# Mutating an antibody Fv against the RRP5 S1 domain

The target is the S1 motif domain of the rRNA biogenesis protein RRP5 from Arabidopsis thaliana.

Target sequence: DMGVQGYVKNTMSKGCFIILSRTVEAKVRLSNLCDTFVKEPEKEFPVGKLVTGRVLNVEPLSKRIEVTLK

Starting Fv, numbered sequentially along each chain: VH: EVKLVESGGGLVQPGGSLSLSCAASGFTFSDDYMTWVRQPPGKALEWLALILDEWWDDTTEYSASVKGRFTISRDNSQSILYLQMNALRAEDSATYYCTRGTSSDIPAAYWGQGTTLTVSS VL: DIQMTQSPASLSVSVGETVTITCRATKNVKDQVAWYQQKQGRSPQLLVYAASNLADGVPSRFSGSGSGTQFSLRINSLQSEDFGNYYCQHQLNFRITFGGGTKLEIK

This is the structural model for those sequences.
Amino acid sequence: DMGVQGYVKNTMSKGCFIILSRTVEAKVRLSNLCDTFVKEPEKEFPVGKLVTGRVLNVEPLSKRIEVTLK
Amino acid sequence: EVKLVESGGGLVQPGGSLSLSCAASGFTFSDDYMTWVRQPPGKALEWLALILDEWWDDTTEYSASVKGRFTISRDNSQSILYLQMNALRAEDSATYYCTRGTSSDIPAAYWGQGTTLTVSS
Amino acid sequence: DIQMTQSPASLSVSVGETVTITCRATKNVKDQVAWYQQKQGRSPQLLVYAASNLADGVPSRFSGSGSGTQFSLRINSLQSEDFGNYYCQHQLNFRITFGGGTKLEIK
């Protein structure tokens, strides 16, 4: 349940990737981008947008980090 | 050791169909996204399709040139990537490569050796 | 969608020279550009990712630069094993386009 800050790296229909540091990226599912439905993810979360969220899951072996922006 | 081995190429008549496969080993297949890229003889590389990892429910993207005719899919239990090609045309003649992407920055870190499709009457 | 215009289409140069290949994107792709080398009869190999990061095992005589819409691959002190074809590629939002390629030949 760690708070994090990062920048949107890529946005697509199912969610986005964010950069947490030079070597660490995380994934955010569409449902975790906002408390309300996000109609146009690429417009609302454009590449480069600063975002703040919380870590939901970390899988050490795969280095998969999941974050919510809610 | 990461290995990608394409197969299924051959000779097909115009209008025909063919399915390519790519056997993957040496990495956790379901954690990585995969693409198909083709290269006609003596010509440039052309991206065809991408399929995201299992975390993204294997979501797909297609180039405009093949959308509606080609379908990318994956079998994560067998570590096989597929490309179903329908309504084939002469301009689809090429060597087809599968590729493995390892991050959002690196869409084709690893390439197979390719399989060749020829479409002619 | 976003196109990559690569130049020159071909170069004939001598071993030891410095070569620069360029790529222009029709829209801002940030730093999401990669460069590939393809030798005759072989599969492409990654040289550079994220515009400027060398892939593992790539000699330091290769370097990439640029951001936004203008990108370059530079080869210092060209070696005989460097001839072949070079391609740039963008991947913004997982939409992928390759440049038209540059054929690098020994003079």

All structures and binding effects described here are computed predictions, not laboratory measurements.

## VH Asp31Glu/Asp53Glu/Thr59Glu

This triple mutation leaves computed binding essentially unchanged, so the starting design remains the running best. In CDR-H1, Glu31 trades a salt bridge with target Arg64 for a backbone hydrogen bond. In CDR-H2, Glu53 forms salt bridges with target Lys27 and Arg64, while Glu59 keeps the packing on target Lys14 and adds a hydrogen bond to Ser13. Exposed charges already interact well with water, which may explain why the new pairs bring no net gain.

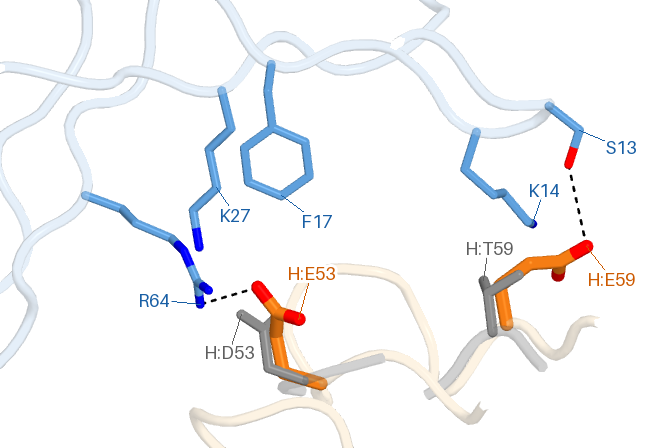
VH Thr59Glu and Asp53Glu near target Ser13, Lys14, Lys27 and Arg64, with old side chains gray, new ones orange and target residues blue. The close-ups each come from a single predicted structure, whose polar contacts are dashed; some don't hold up in repeat predictions, and the text doesn't count them.

## VH Trp56Thr

VH Trp56Thr is predicted to destabilize the complex and is discarded. The CDR-H2 tryptophan spreads over target Met12, Lys14, Gly15, Cys16, Phe17 and Lys27, whereas threonine reaches only Phe17. Neighboring VH Trp55 picks up packing on that target phenylalanine, but apparently cannot replace the surface the indole ring buries.

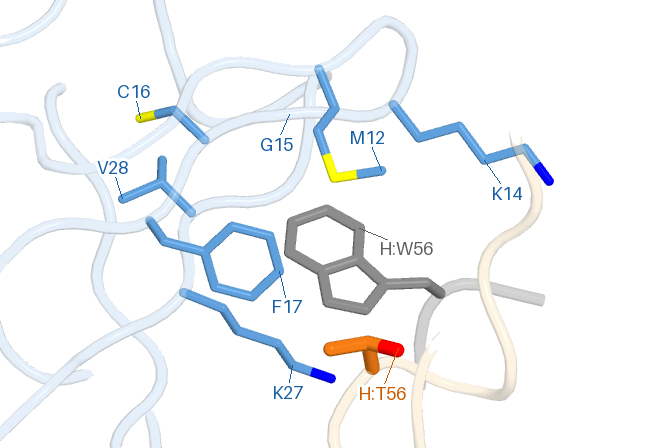
VH Trp56Thr with target Met12, Lys14, Gly15, Cys16, Phe17 and Lys27.

## VH Ser104Pro

Computed binding goes down with proline at this CDR-H3 position, and serine stays. Ser104 hydrogen-bonds to target Glu25, while proline instead packs against target Lys9, Asn10 and Phe17. Lacking both a hydroxyl and a backbone NH, proline cannot donate a hydrogen bond to the carboxylate, a likely reason for the loss.

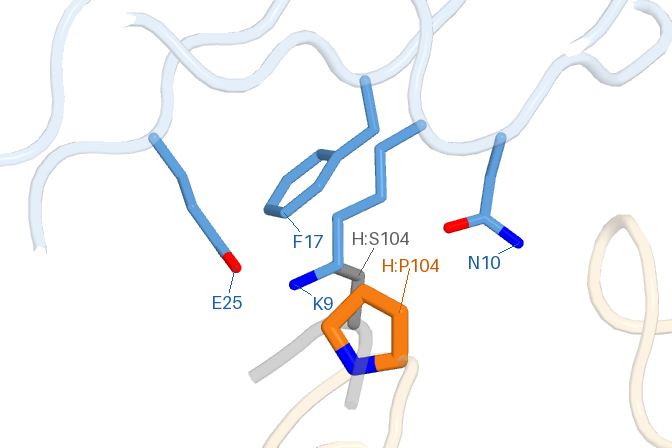
VH Ser104Pro among target Lys9, Asn10, Phe17 and Glu25.

## VH Ser104Thr with VL Gln32Phe/Val33Leu

Together, these mutations are predicted to be damaging and are dropped. VH Thr104 hydrogen-bonds to target Lys9 rather than Glu25 and packs on Phe17. In CDR-L1, Phe32 replaces a hydrogen bond to the backbone of target Lys9 with packing on Lys9 and Val47. VL position 33 makes no steady target contact as either residue. This variant alone cannot assign the blame.

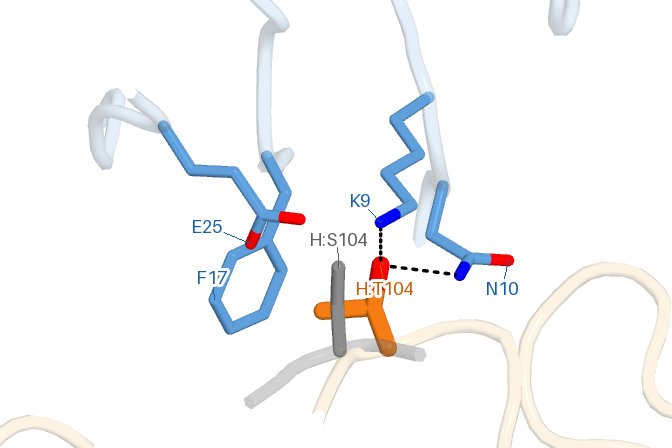
VH Ser104Thr, as modelled in the triple variant, with target Lys9, Asn10, Phe17 and Glu25.

## VH Ser104Thr

By itself, VH Ser104Thr is predicted to be tolerated, without displacing the running best. Threonine retains a hydroxyl and the hydrogen bond to target Glu25, adds one to Lys9, and packs against both residues and Phe17. The previous loss therefore probably involves the VL mutations, alone or in combination with Thr104.

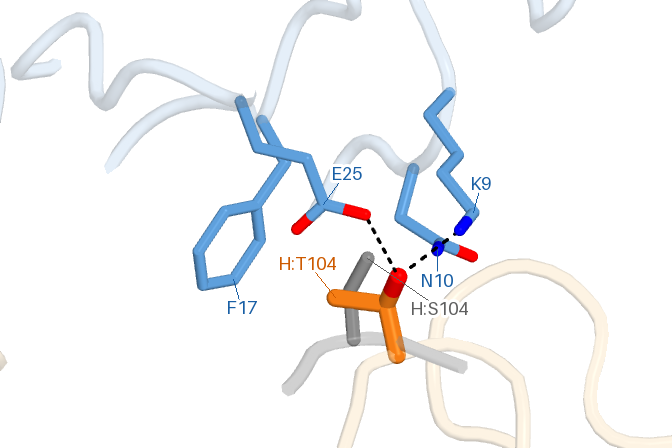
The single mutation VH Ser104Thr beside target Lys9, Phe17 and Glu25.

## VH Asp57Lys

Reversing this CDR-H2 charge leaves computed binding about level, and aspartate is kept. Asp57 only grazes target Lys14 and Arg29, and lysine finds no steady partner. Although the nearby target residues are basic, the acid seems too peripheral to matter much.

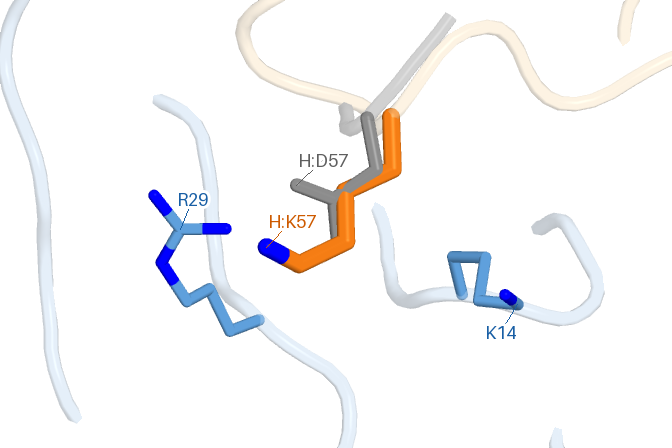
VH Asp57Lys near target Lys14 and Arg29.

## VH Trp56Val

Computed binding goes down with VH Trp56Val, which is set aside. Valine holds no steady contact with the patch around target Met12 and Phe17 that tryptophan covers. Since small polar and small nonpolar replacements both lose ground, the site appears to need breadth as well as hydrophobic character.

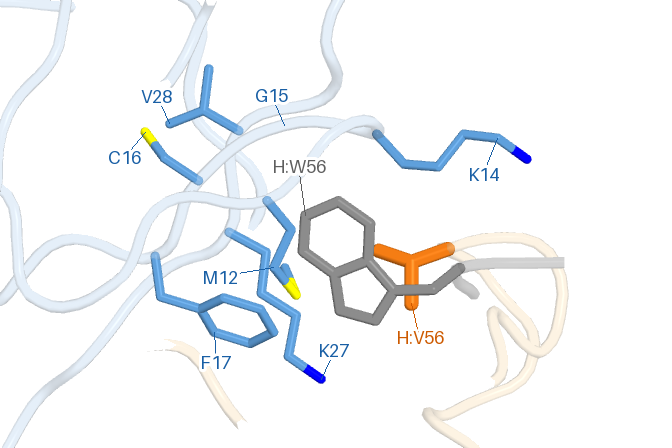
VH Trp56Val with target Met12, Lys14, Gly15, Phe17 and Lys27.

## VH Asp57Ser

Serine at VH position 57 is predicted to be neutral and is not adopted. The marginal contacts with target Lys14 and Arg29 disappear. Removing the charge thus matters as little as reversing it.

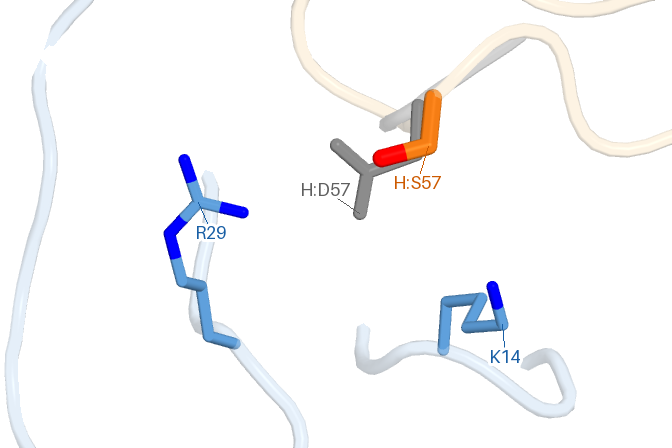
VH Asp57Ser alongside target Lys14 and Arg29.

## VH Ser104Gly/Asp105Gln with VL Asn93Leu

This variant is predicted to destabilize the complex severely and is rejected. VH Gly104 bonds to target Glu25 only through its backbone, and VH Gln105 packs on target Lys9 without aspartate's salt bridge. In CDR-L3, Leu93 keeps a backbone hydrogen bond to target Asn10 and packs on Thr11 and Glu42, but loses asparagine's bond to the Thr11 backbone. Giving up these polar side-chain interactions together plausibly explains the drop, though their separate costs are unknown.

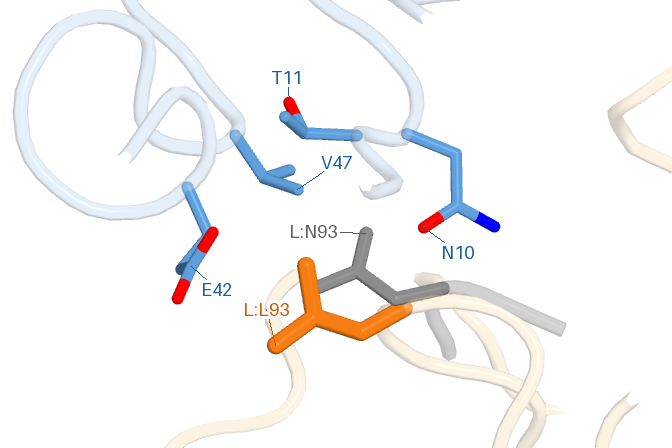
VL Asn93Leu with target Asn10, Thr11, Glu42 and Val47.

## VH Leu52Val with VL Asn93Gln/Phe94Tyr

Computed binding goes down sharply, and none of these mutations is retained. In the running best, VH Leu52 packs on target Met12, VL Asn93 bonds to target Asn10 and Thr11, and VL Phe94 rests on target Asn10, Met12 and Phe17. The variant cannot be placed reliably, so its contacts are unknown. Each substitution is conservative, but all affect the grip on the same target strand, which may leave little room for altered shapes.

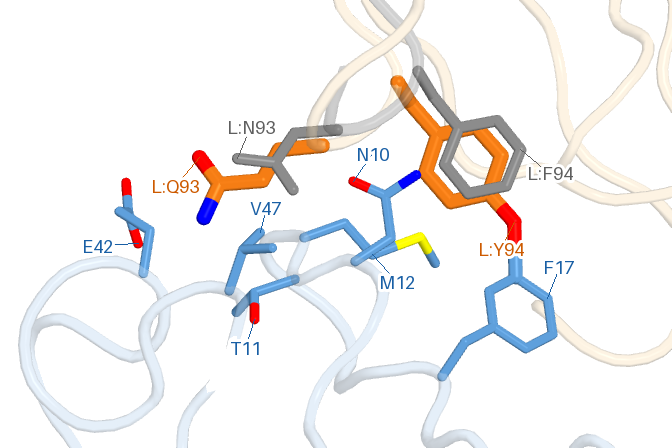
VL Asn93Gln/Phe94Tyr with target Asn10, Thr11, Met12 and Phe17.

## VH Thr59Trp

VH Thr59Trp is predicted to stabilize the complex and becomes the running best. Threonine packs only on target Lys14. Tryptophan keeps that contact, extends to target Met12 and hydrogen-bonds to the loop residue Ser13, while VH Asp105 gains packing on target Lys9. The larger ring probably helps by covering more of the methionine's nonpolar surface.

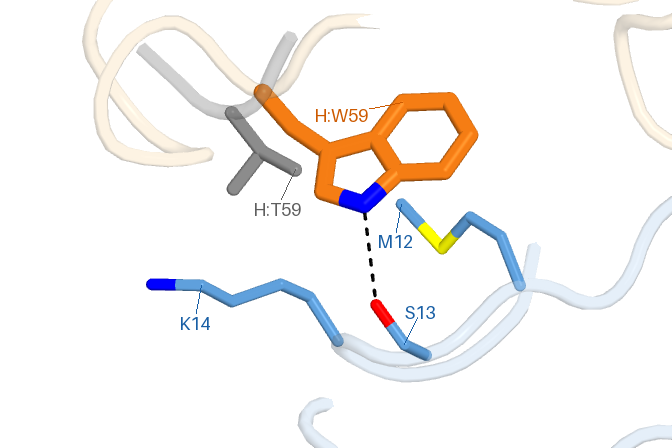
VH Thr59Trp beside target Met12, Ser13 and Lys14.

## VH Asp31Gln

This mutation is predicted to be tolerated but offers no clear gain, so Asp31 stays. Glutamine replaces the salt bridge to target Arg64 with packing and a backbone hydrogen bond. As the earlier glutamate variant also suggests, this particular ion pair seems dispensable.

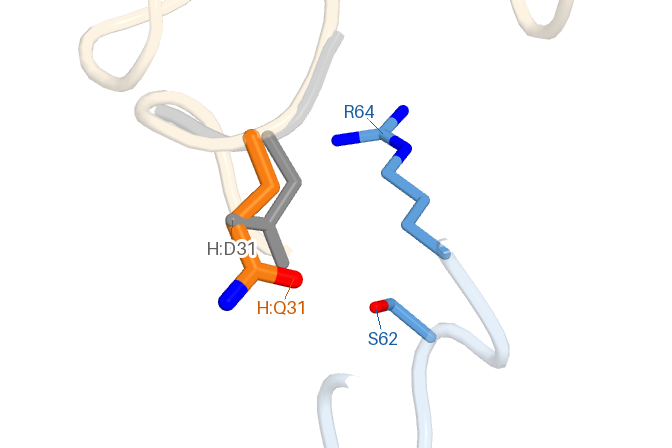
VH Asp31Gln near target Ser62 and Arg64.

## VL Gln32Leu

Computed binding goes up with VL Gln32Leu, which joins VH Trp59 in the running best. Leucine gives up the hydrogen bond to the target Lys9 backbone and packs on target Val47. Nearby, VL Gln91 gains a backbone hydrogen bond to target Asn10, and VL Asn93 shifts its packing from target Thr11 to Glu42. Nonpolar contact and the adjusted CDR-L3 may both contribute. Phenylalanine also reaches Val47 in the earlier, damaging combination, so that contact alone guarantees nothing.

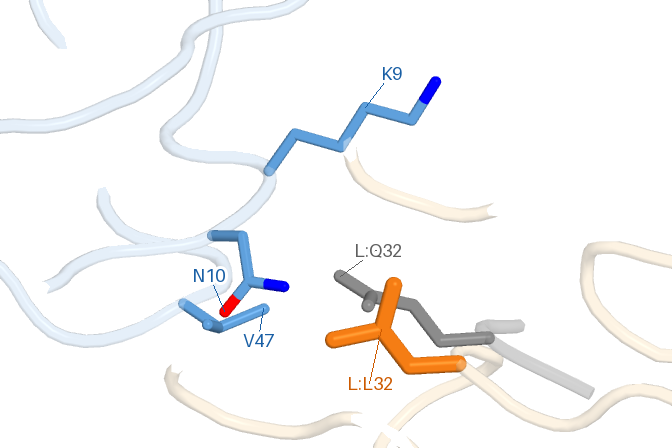
VL Gln32Leu with target Lys9, Asn10 and Val47.

## VH Asp57Gly

Computed binding holds steady with VH Asp57Gly, and the running best is unchanged. Deleting the side chain removes only a glancing contact with target Lys14, consistent with this position contributing little to the interface.

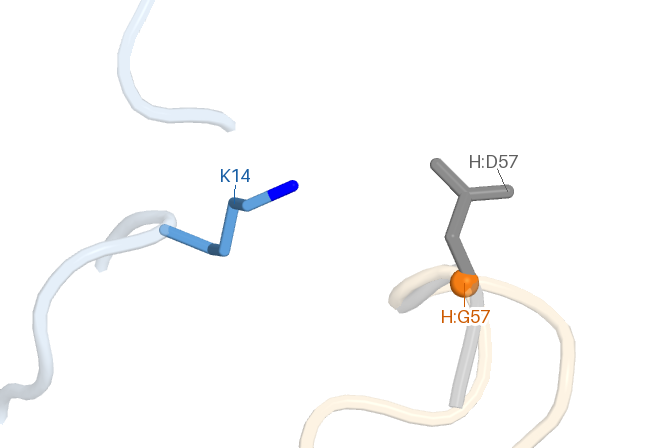
VH Asp57Gly next to target Lys14.

## VH Trp59Thr with VL Ala50Tyr/Gln91Asn

This combination is predicted to be advantageous and becomes the running best. Restoring VH Thr59 surrenders the contacts with target Met12 and Ser13. In CDR-L2, where Ala50 makes no steady contact, tyrosine packs on target Lys9 and Ile19. VL Asn91 preserves the backbone hydrogen bond to target Asn10, on which VL Leu32 now packs. The salt bridge to target Arg64 passes from VH Asp31 to Asp32, and VH Asp105 sits close to the like-charged target Glu25.

An aromatic ring suits both isoleucine and the aliphatic stem of lysine, making VL Tyr50 a plausible source of the gain. No variant isolates it, however, or shows that removing VH Trp59 helps.

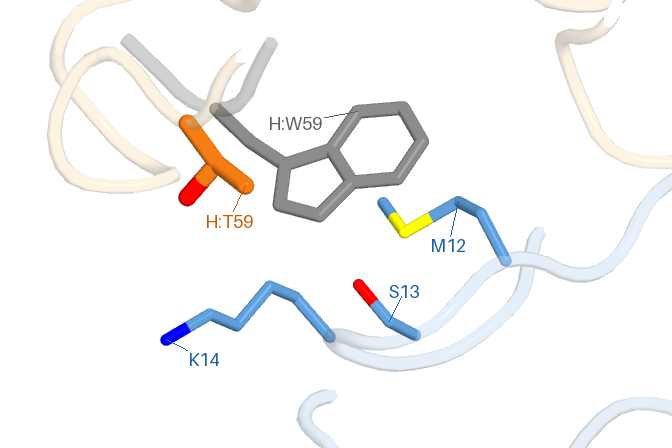
VH Trp59Thr with target Met12, Ser13 and Lys14.

## VL Phe94Asn

VL Phe94Asn is predicted to be severely damaging, and phenylalanine stays. Its ring packs against target Asn10, Met12 and Phe17, a largely nonpolar surface that a small amide is poorly suited to cover. The variant has no dependable modelled pose, suggesting that this ring helps anchor the whole Fv.

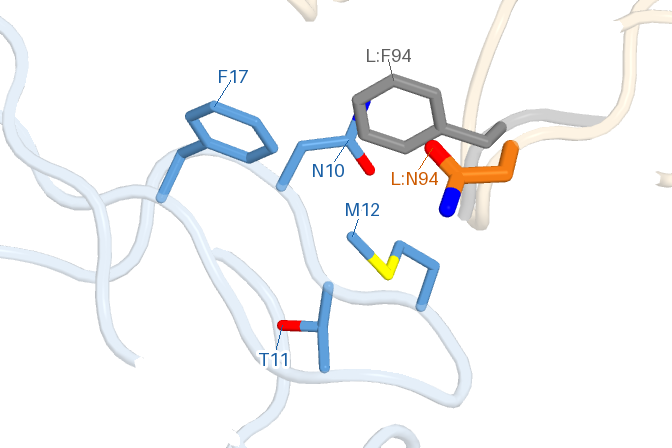
VL Phe94Asn, laid onto the earlier design's pose, with target Asn10, Thr11, Met12 and Phe17.

## VH Ser104Asp

Aspartate here is predicted to destabilize the complex and is not kept. In the running best, Ser104 packs on target Phe17, hydrogen-bonds to Glu25, and uses its backbone to bond to Asn10 and Glu25. Aspartate makes only a backbone hydrogen bond to target Lys9, and the salt bridge from VH Asp32 to target Arg64 disappears. Repulsion from Glu25 is a likely cause, especially with VH Asp105 already close by.

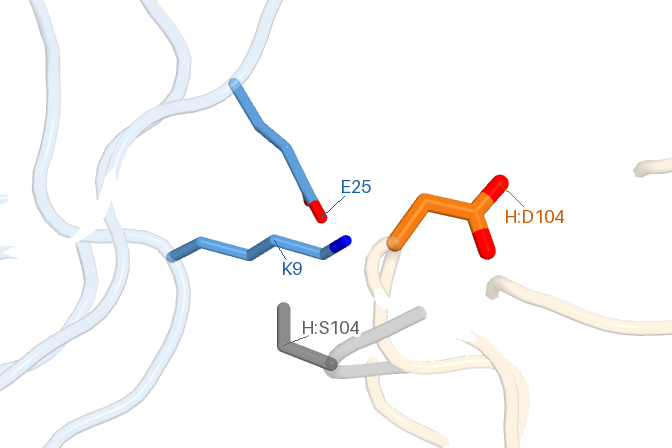
VH Ser104Asp with target Lys9 and Glu25, the old binder laid onto the new pose.

## The resulting design

The overall best design carries VL Gln32Leu/Ala50Tyr/Gln91Asn and the original VH. Its computed binding is far stronger than that of the starting Fv, and its interface is modelled with confidence.

Final sequence: VH: EVKLVESGGGLVQPGGSLSLSCAASGFTFSDDYMTWVRQPPGKALEWLALILDEWWDDTTEYSASVKGRFTISRDNSQSILYLQMNALRAEDSATYYCTRGTSSDIPAAYWGQGTTLTVSS VL: DIQMTQSPASLSVSVGETVTITCRATKNVKDLVAWYQQKQGRSPQLLVYYASNLADGVPSRFSGSGSGTQFSLRINSLQSEDFGNYYCQHNLNFRITFGGGTKLEIK

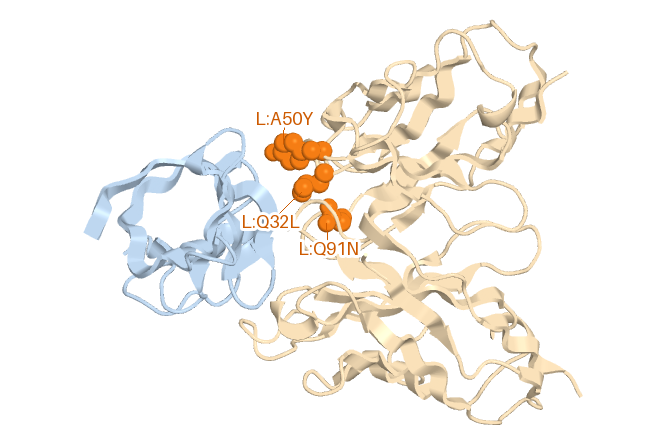
The whole final complex, with the target pale blue, the binder pale orange and side chains that differ from the start as orange spheres.

## What the target wants from a binder

The predictions favor large aromatic side chains over target Met12 and Phe17, supplied by VH Trp56 and VL Phe94, with VH Leu52 alongside. Smaller replacements at either aromatic position lower computed binding. VH Trp55 covers target Lys27, Arg29 and Glu66, although its importance is untested.

Opposite target Glu25, the predictions favor a small hydroxyl side chain, serine or threonine, at VH position 104. VH Asp105 pairs with target Lys9, and VL Asn93 bonds to the strand at target Asn10 and Thr11. Both are worth preserving, though they are changed only in combinations.

Predicted gains accompany added packing: VL Leu32 against target Val47, VH Trp59 against target Met12 and, less certainly, VL Tyr50 against target Lys9 and Ile19. VH positions 31 and 57 are permissive, and extra acidic contacts with the target's basic residues bring no evident benefit. The models argue against shrinking the aromatic anchors, placing proline or an acid at VH position 104, and removing the polar contacts of CDR-H3 and CDR-L3 together.